Scientist: What is the starting design, and how does it sit? It is a 69-residue minibinder against sporulation protein YqfC from a Bacillota bacterium.

Target: MQRGVRFGKKLAEFLEIPQDIVLDLPRLTMVGNIEITLENHRGIIEYLPERIRLALPQGELMVSGEELVLVSLAQEEVVIRGCIKRLELA

Starting binder: SARLDRIIARWEVAKADLLDRGFVSSVTIERRPRRGSSDSDDDDDYEVVVVMVPTAGTFTLDLAELLNN

This is the structural model for those sequences.
Amino acid sequence: MQRGVRFGKKLAEFLEIPQDIVLDLPRLTMVGNIEITLENHRGIIEYLPERIRLALPQGELMVSGEELVLVSLAQEEVVIRGCIKRLELA
Amino acid sequence: SARLDRIIARWEVAKADLLDRGFVSSVTIERRPRRGSSDSDDDDDYEVVVVMVPTAGTFTLDLAELLNN
């Protein structure tokens, strides 16, 4: 896909990082039970106050809880806040 | 299968660390049949599922090593 190739090449050139390292390194950061950051996700599959599902390169992350909201969406990063009760990785 | 065993082994190390540091109250690591697969003994029809209950602190997981290989 032209967009995927241009995005990966552009980012790697800016950071001087090998493109295969930058493009497929999903990383999850959890802060207490109130905030999740997911880097290098593949999109949002489901978005409900009780459940947010995010695609990964191989699998998905499901966040279960209450009052869940997407509070930040950057090019390679999503931030979710709320009362987080469970994380499921599959 | 050796693939699933490697994934589970990596999660067992992460589970121990997360529990020891108090970041989670529980971590469950299971093999589960893939959605829509039959009752076969084929390991390719199975996936590893990990469920965590977070409590406190801040932690980061590099998922590439935990979800593939």

Colleague: All structures and outcomes here are computed, not measured, with each effect coming from a comparison of predicted interfaces. The binder pairs strands with the target. Its V50 and M52 make backbone hydrogen bonds to target L89 and L87, while its G57, F59, L61 and L63 do so along target G32 to P26. Binder R32 and D62 form salt bridges with target E88 and R27.

Scientist: What does L61->I do in the binder's third strand?

Colleague: That candidate is a far poorer predicted binder. Leucine's backbone bonds to target L28, but with isoleucine no reliable pose emerges. Branching closer to the backbone may disturb local packing.

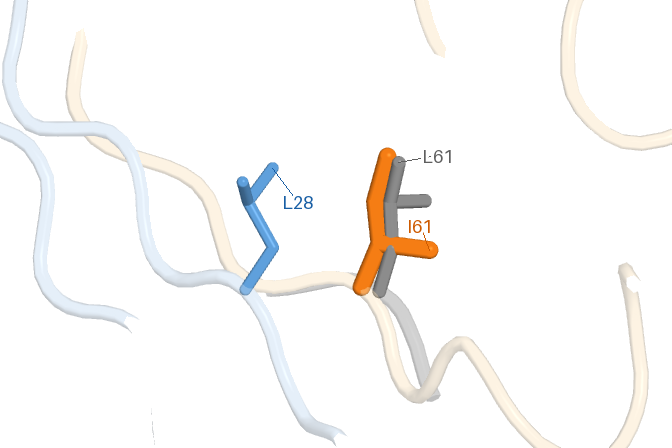
L61->I overlaid on the parent's pose near target L28, with the old side chain gray, the new orange and target residues blue. Dashes in these pictures mark polar contacts in a single prediction; the text goes by what most predictions agree on, which may be fewer bonds.

Scientist: And V50->L, in the second strand?

Colleague: It is expected to be a much weaker binder. Valine pairs with the backbone of target L89, whereas the leucine version cannot be placed with confidence. Perhaps the larger side chain lacks room.

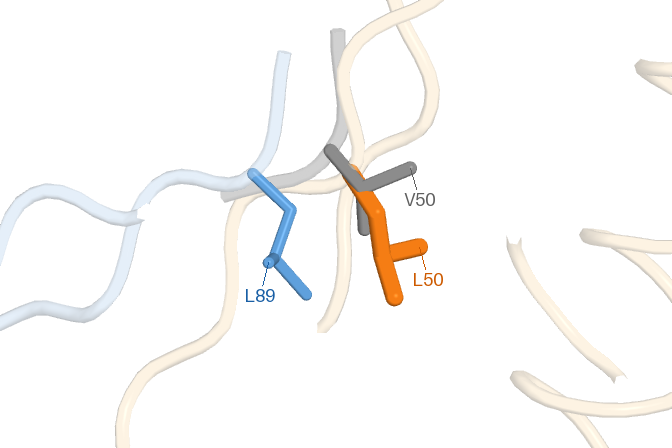
V50->L overlaid on the parent's pose, with target L89.

Scientist: What about L67->M, in the second helix?

Colleague: This is superior by the score and becomes the parent. Leucine only grazes target L56 and Q58, while methionine rests against both and reaches target L89. Its longer, flexible chain probably fits this largely hydrophobic patch better.

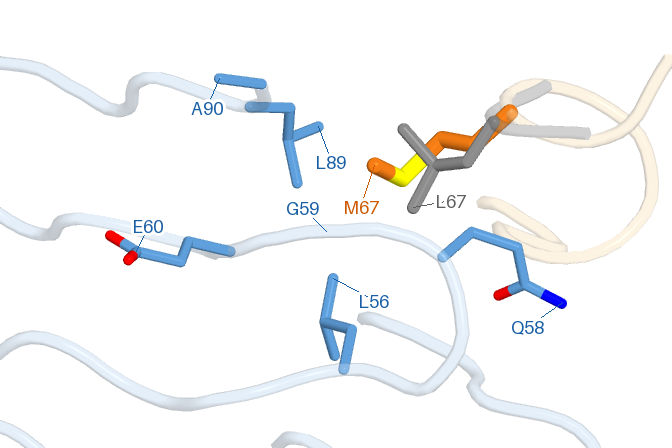
L67->M with target residues including L56, Q58 and L89.

Scientist: How does W11->L + M67->S fare?

Colleague: It is far inferior by the score, with no dependable pose. In the parent, W11 of the first helix and M67 both lie against target L89. Shrinking them plausibly strips away hydrophobic cover, though their effects cannot be separated.

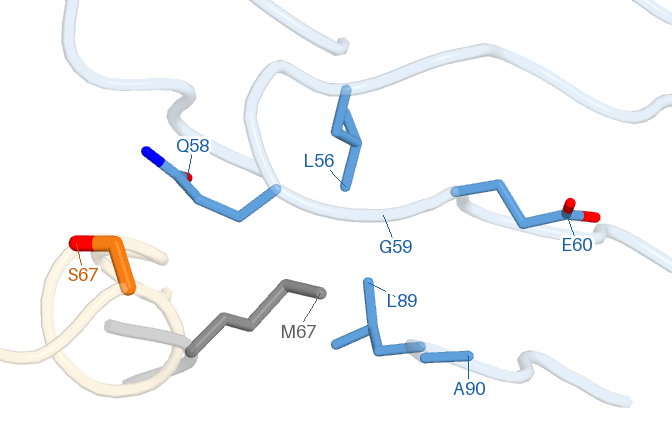
M67->S with target residues including L56, Q58 and L89.

Scientist: And R32->V + L63->E?

Colleague: A much weaker binder is expected, and its placement is uncertain. Valine cannot keep the first strand's salt bridge to target E88. Glutamate brings charge where L63, in the second helix, nestles among target P26, L28, L56 and L89. Either could be costly.

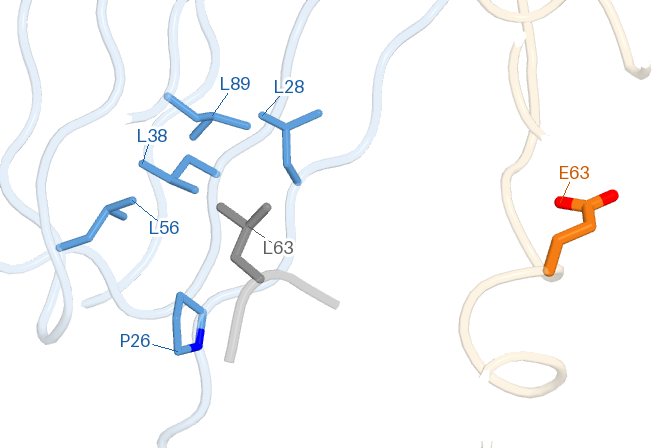
L63->E overlaid on the parent's pose, with target P26, L28, L38, L56 and L89.

Scientist: What happens with L61->Q?

Colleague: The candidate is a much poorer predicted binder. The backbone pairing with target L28 gives way to an unreliable pose. Glutamine is near leucine in size but polar, so hydrophobic character may matter alongside shape.

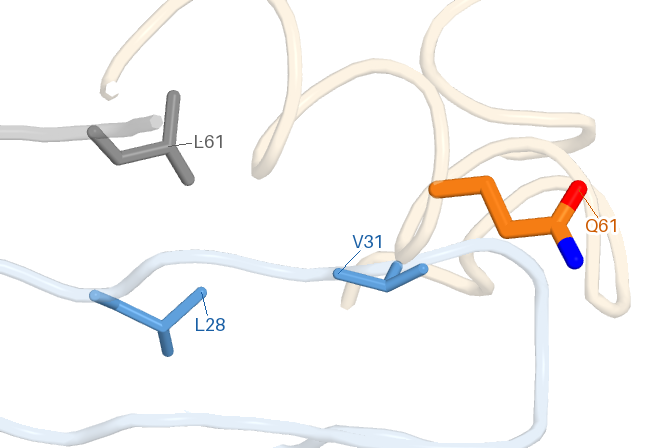
L61->Q overlaid on the parent's pose, with target L28 and V31.

Scientist: And L61->G?

Colleague: By the score it is far inferior, with no trustworthy pose. Isoleucine, glutamine and glycine can all in principle make leucine's backbone bond to target L28. I infer that leucine's side chain helps hold the binder's strand in position.

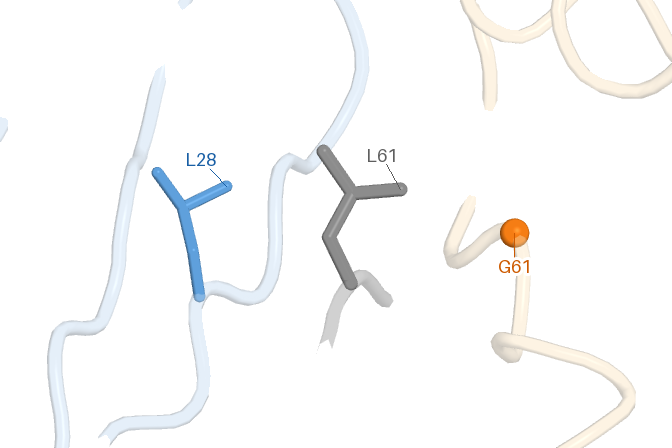
L61->G overlaid on the parent's pose, with target L28.

Scientist: What does R32->Y do?

Colleague: It is expected to be a far weaker binder. Arginine's salt bridge to target E88 disappears, and tyrosine finds no consistent partner. That suggests the positive charge matters, and that its loss may also have hurt the valine-containing candidate.

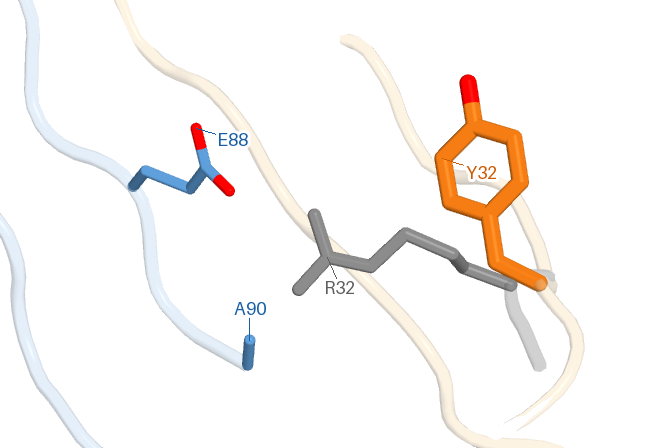
R32->Y with target E88 and A90.

Scientist: How about V50->I?

Colleague: This makes a far poorer predicted binder. Isoleucine keeps the backbone bond to target L89 and even adds packing against it, so the contacts do not explain the drop. With leucine also disfavored, the position may tolerate little extra bulk.

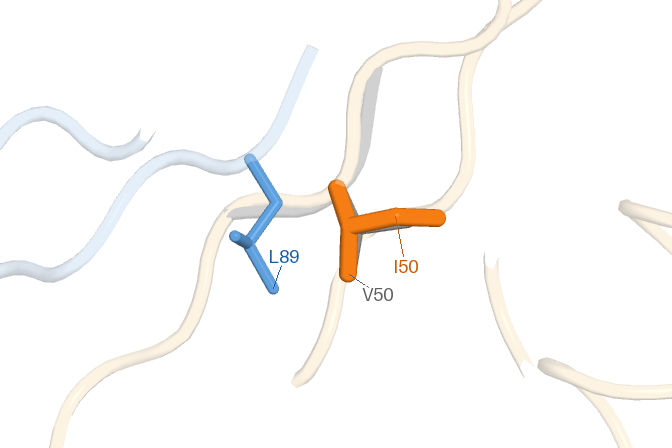
V50->I with target L89.

Scientist: And M52->Y, along the same strand?

Colleague: The candidate is greatly inferior by the score. Methionine both pairs with and leans on target L87, while tyrosine yields no convincing pose. A rigid ring may not fit where a flexible chain does.

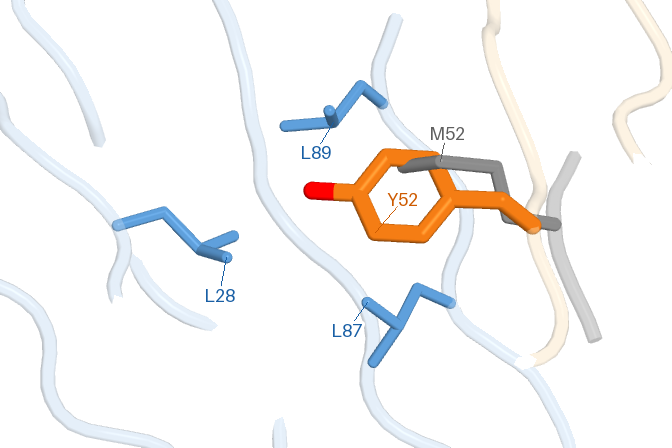
M52->Y overlaid on the parent's pose, with target L28, L87 and L89.

Scientist: What comes of G57->S, in the loop before the third strand?

Colleague: We would expect a much weaker binder. The backbone bond to target G32 survives, but binder P54 loses touch with target N33 and binder T58 settles against target V31. The loop seems to shift, perhaps because it needs a backbone shape that glycine adopts more easily.

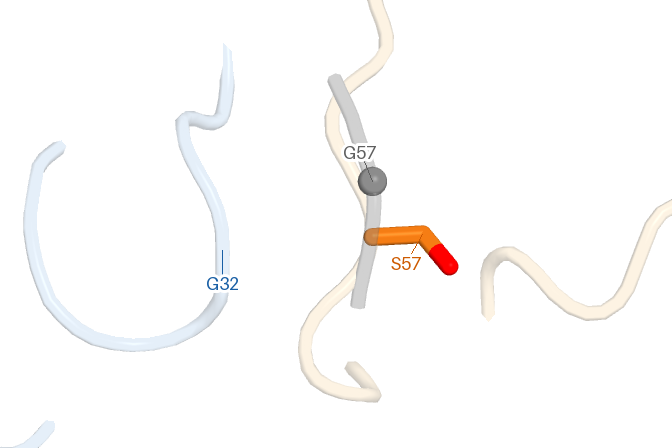
G57->S with target G32.

Scientist: And E47->Y, in the second strand?

Colleague: It is a much poorer predicted binder, lacking any reliable pose. Glutamate only brushes target A90, which is too little to account for the result.

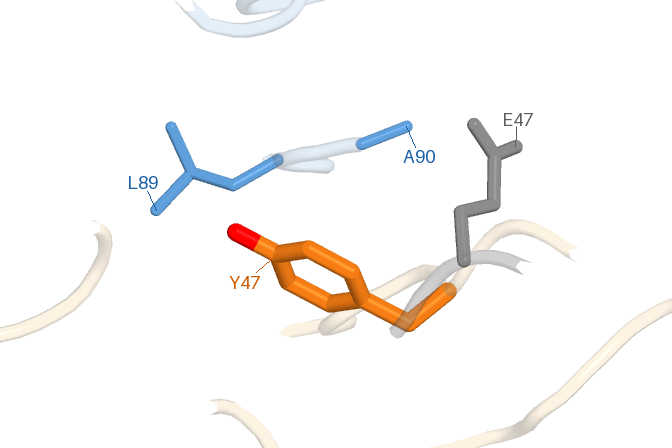
E47->Y with target L89 and A90.

Scientist: What about V51->T + T55->V?

Colleague: That pair is expected to give a stronger binder, and both substitutions enter the parent. In the second strand, valine lies against target R86 and E88, while threonine keeps only R86. Loop position 55 skims target G32 and N33 before and after. A hydroxyl may suit the charged surroundings of position 51, but neither substitution can be credited alone.

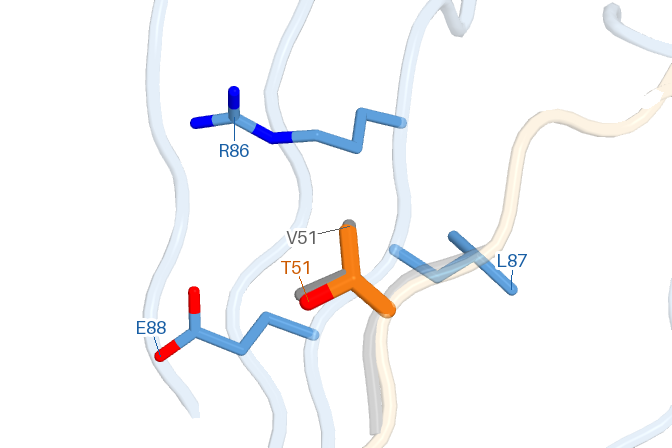
V51->T with target R86, L87 and E88.

Scientist: How does E30->K do, in the first strand?

Colleague: It is far inferior by the score. Glutamate has no lasting target contact, yet with lysine the pose becomes uncertain. Contacts offer no explanation, though reversing the charge might upset interactions within the binder.

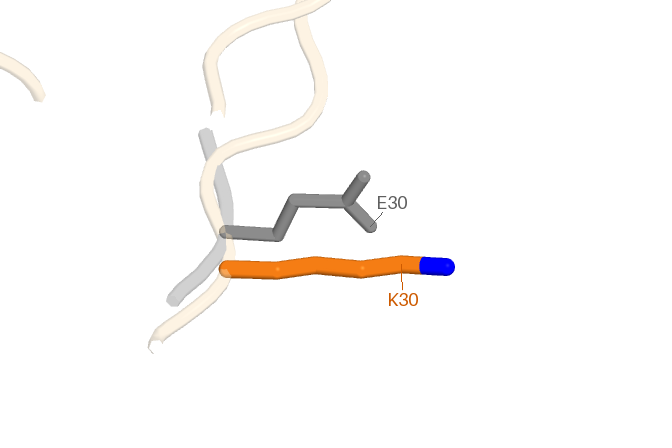
E30->K overlaid on the parent's pose, with no target residue near enough to draw.

Scientist: And V53->E, in the second strand?

Colleague: The score is essentially unchanged, so the parent keeps valine. Valine grazes target K85, and glutamate grazes K85 and R86. Despite the opposite charges, no salt bridge appears, which may be why nothing is gained.

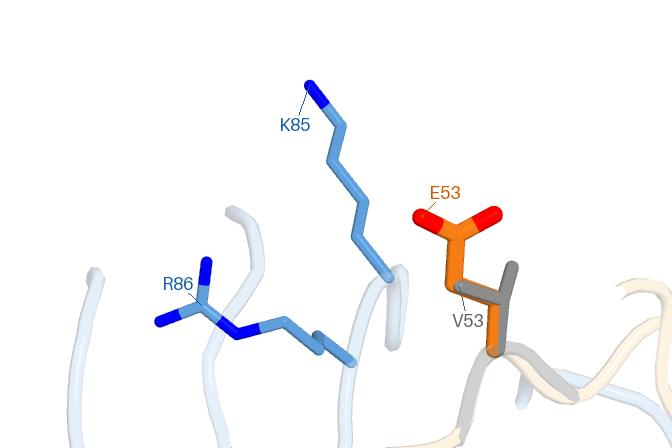
V53->E with target K85 and R86.

Scientist: What does A64->G do, in the second helix?

Colleague: It gives a better predicted binder and is kept. Alanine rests on target L25 and P26, whereas glycine makes a backbone hydrogen bond to P26. Binder L63 also loses its contact with target L56. Removing the methyl group may let the backbones approach closely enough to repay the lost packing.

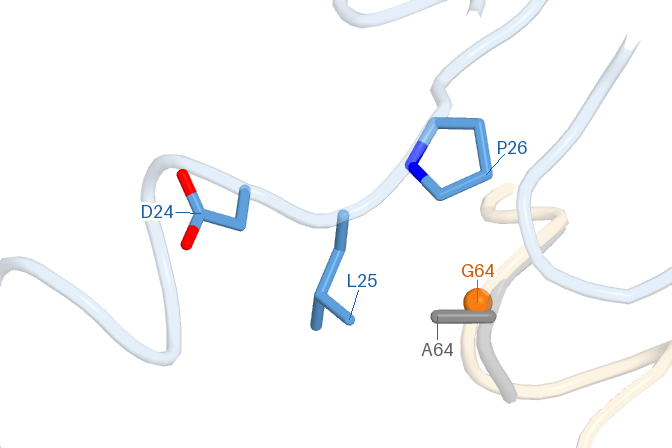
A64->G with target D24, L25 and P26.

Scientist: Which design is best overall?

Colleague: The one carrying V51->T + T55->V + A64->G + L67->M. It is far superior to the start by the score, and its interface is predicted with confidence.

Final binder: SARLDRIIARWEVAKADLLDRGFVSSVTIERRPRRGSSDSDDDDDYEVVVTMVPVAGTFTLDLGELMNN

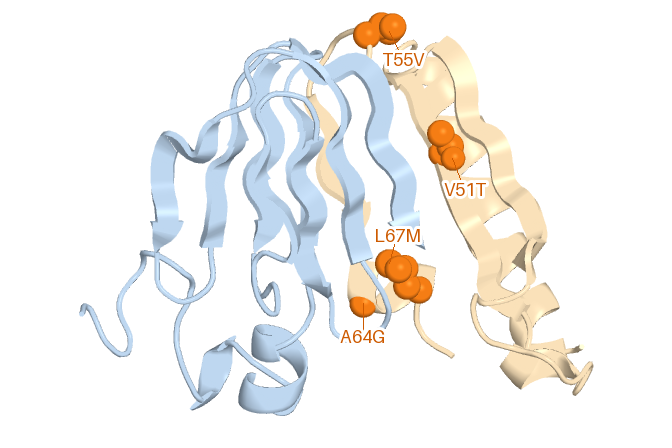
The final complex, with the target pale blue, the binder pale orange and side chains that differ from the start as orange spheres.

Scientist: So what does this target want from a binder?

Colleague: The predictions favor backbone pairing along two target segments, P26 to G32 and L87 to L89. On the binder, that goes with compact V50, flexible M52, leucine at 61 and glycines at 57 and 64. They favor positive R32 opposite target E88 and methionine at 67 against target L56 and Q58.

Hydrophobic W11 and L63 cover target L89, and T51 with V55 is favored, though all four were changed only in pairs. Binder D62 keeps its salt bridge to target R27 but is untested.

The predictions argue against extra bulk at binder positions 50, 52 and 57, replacing L61, or giving up the charge at 32. They also disfavor E47->Y and E30->K, so a residue with little target contact is not necessarily free to change.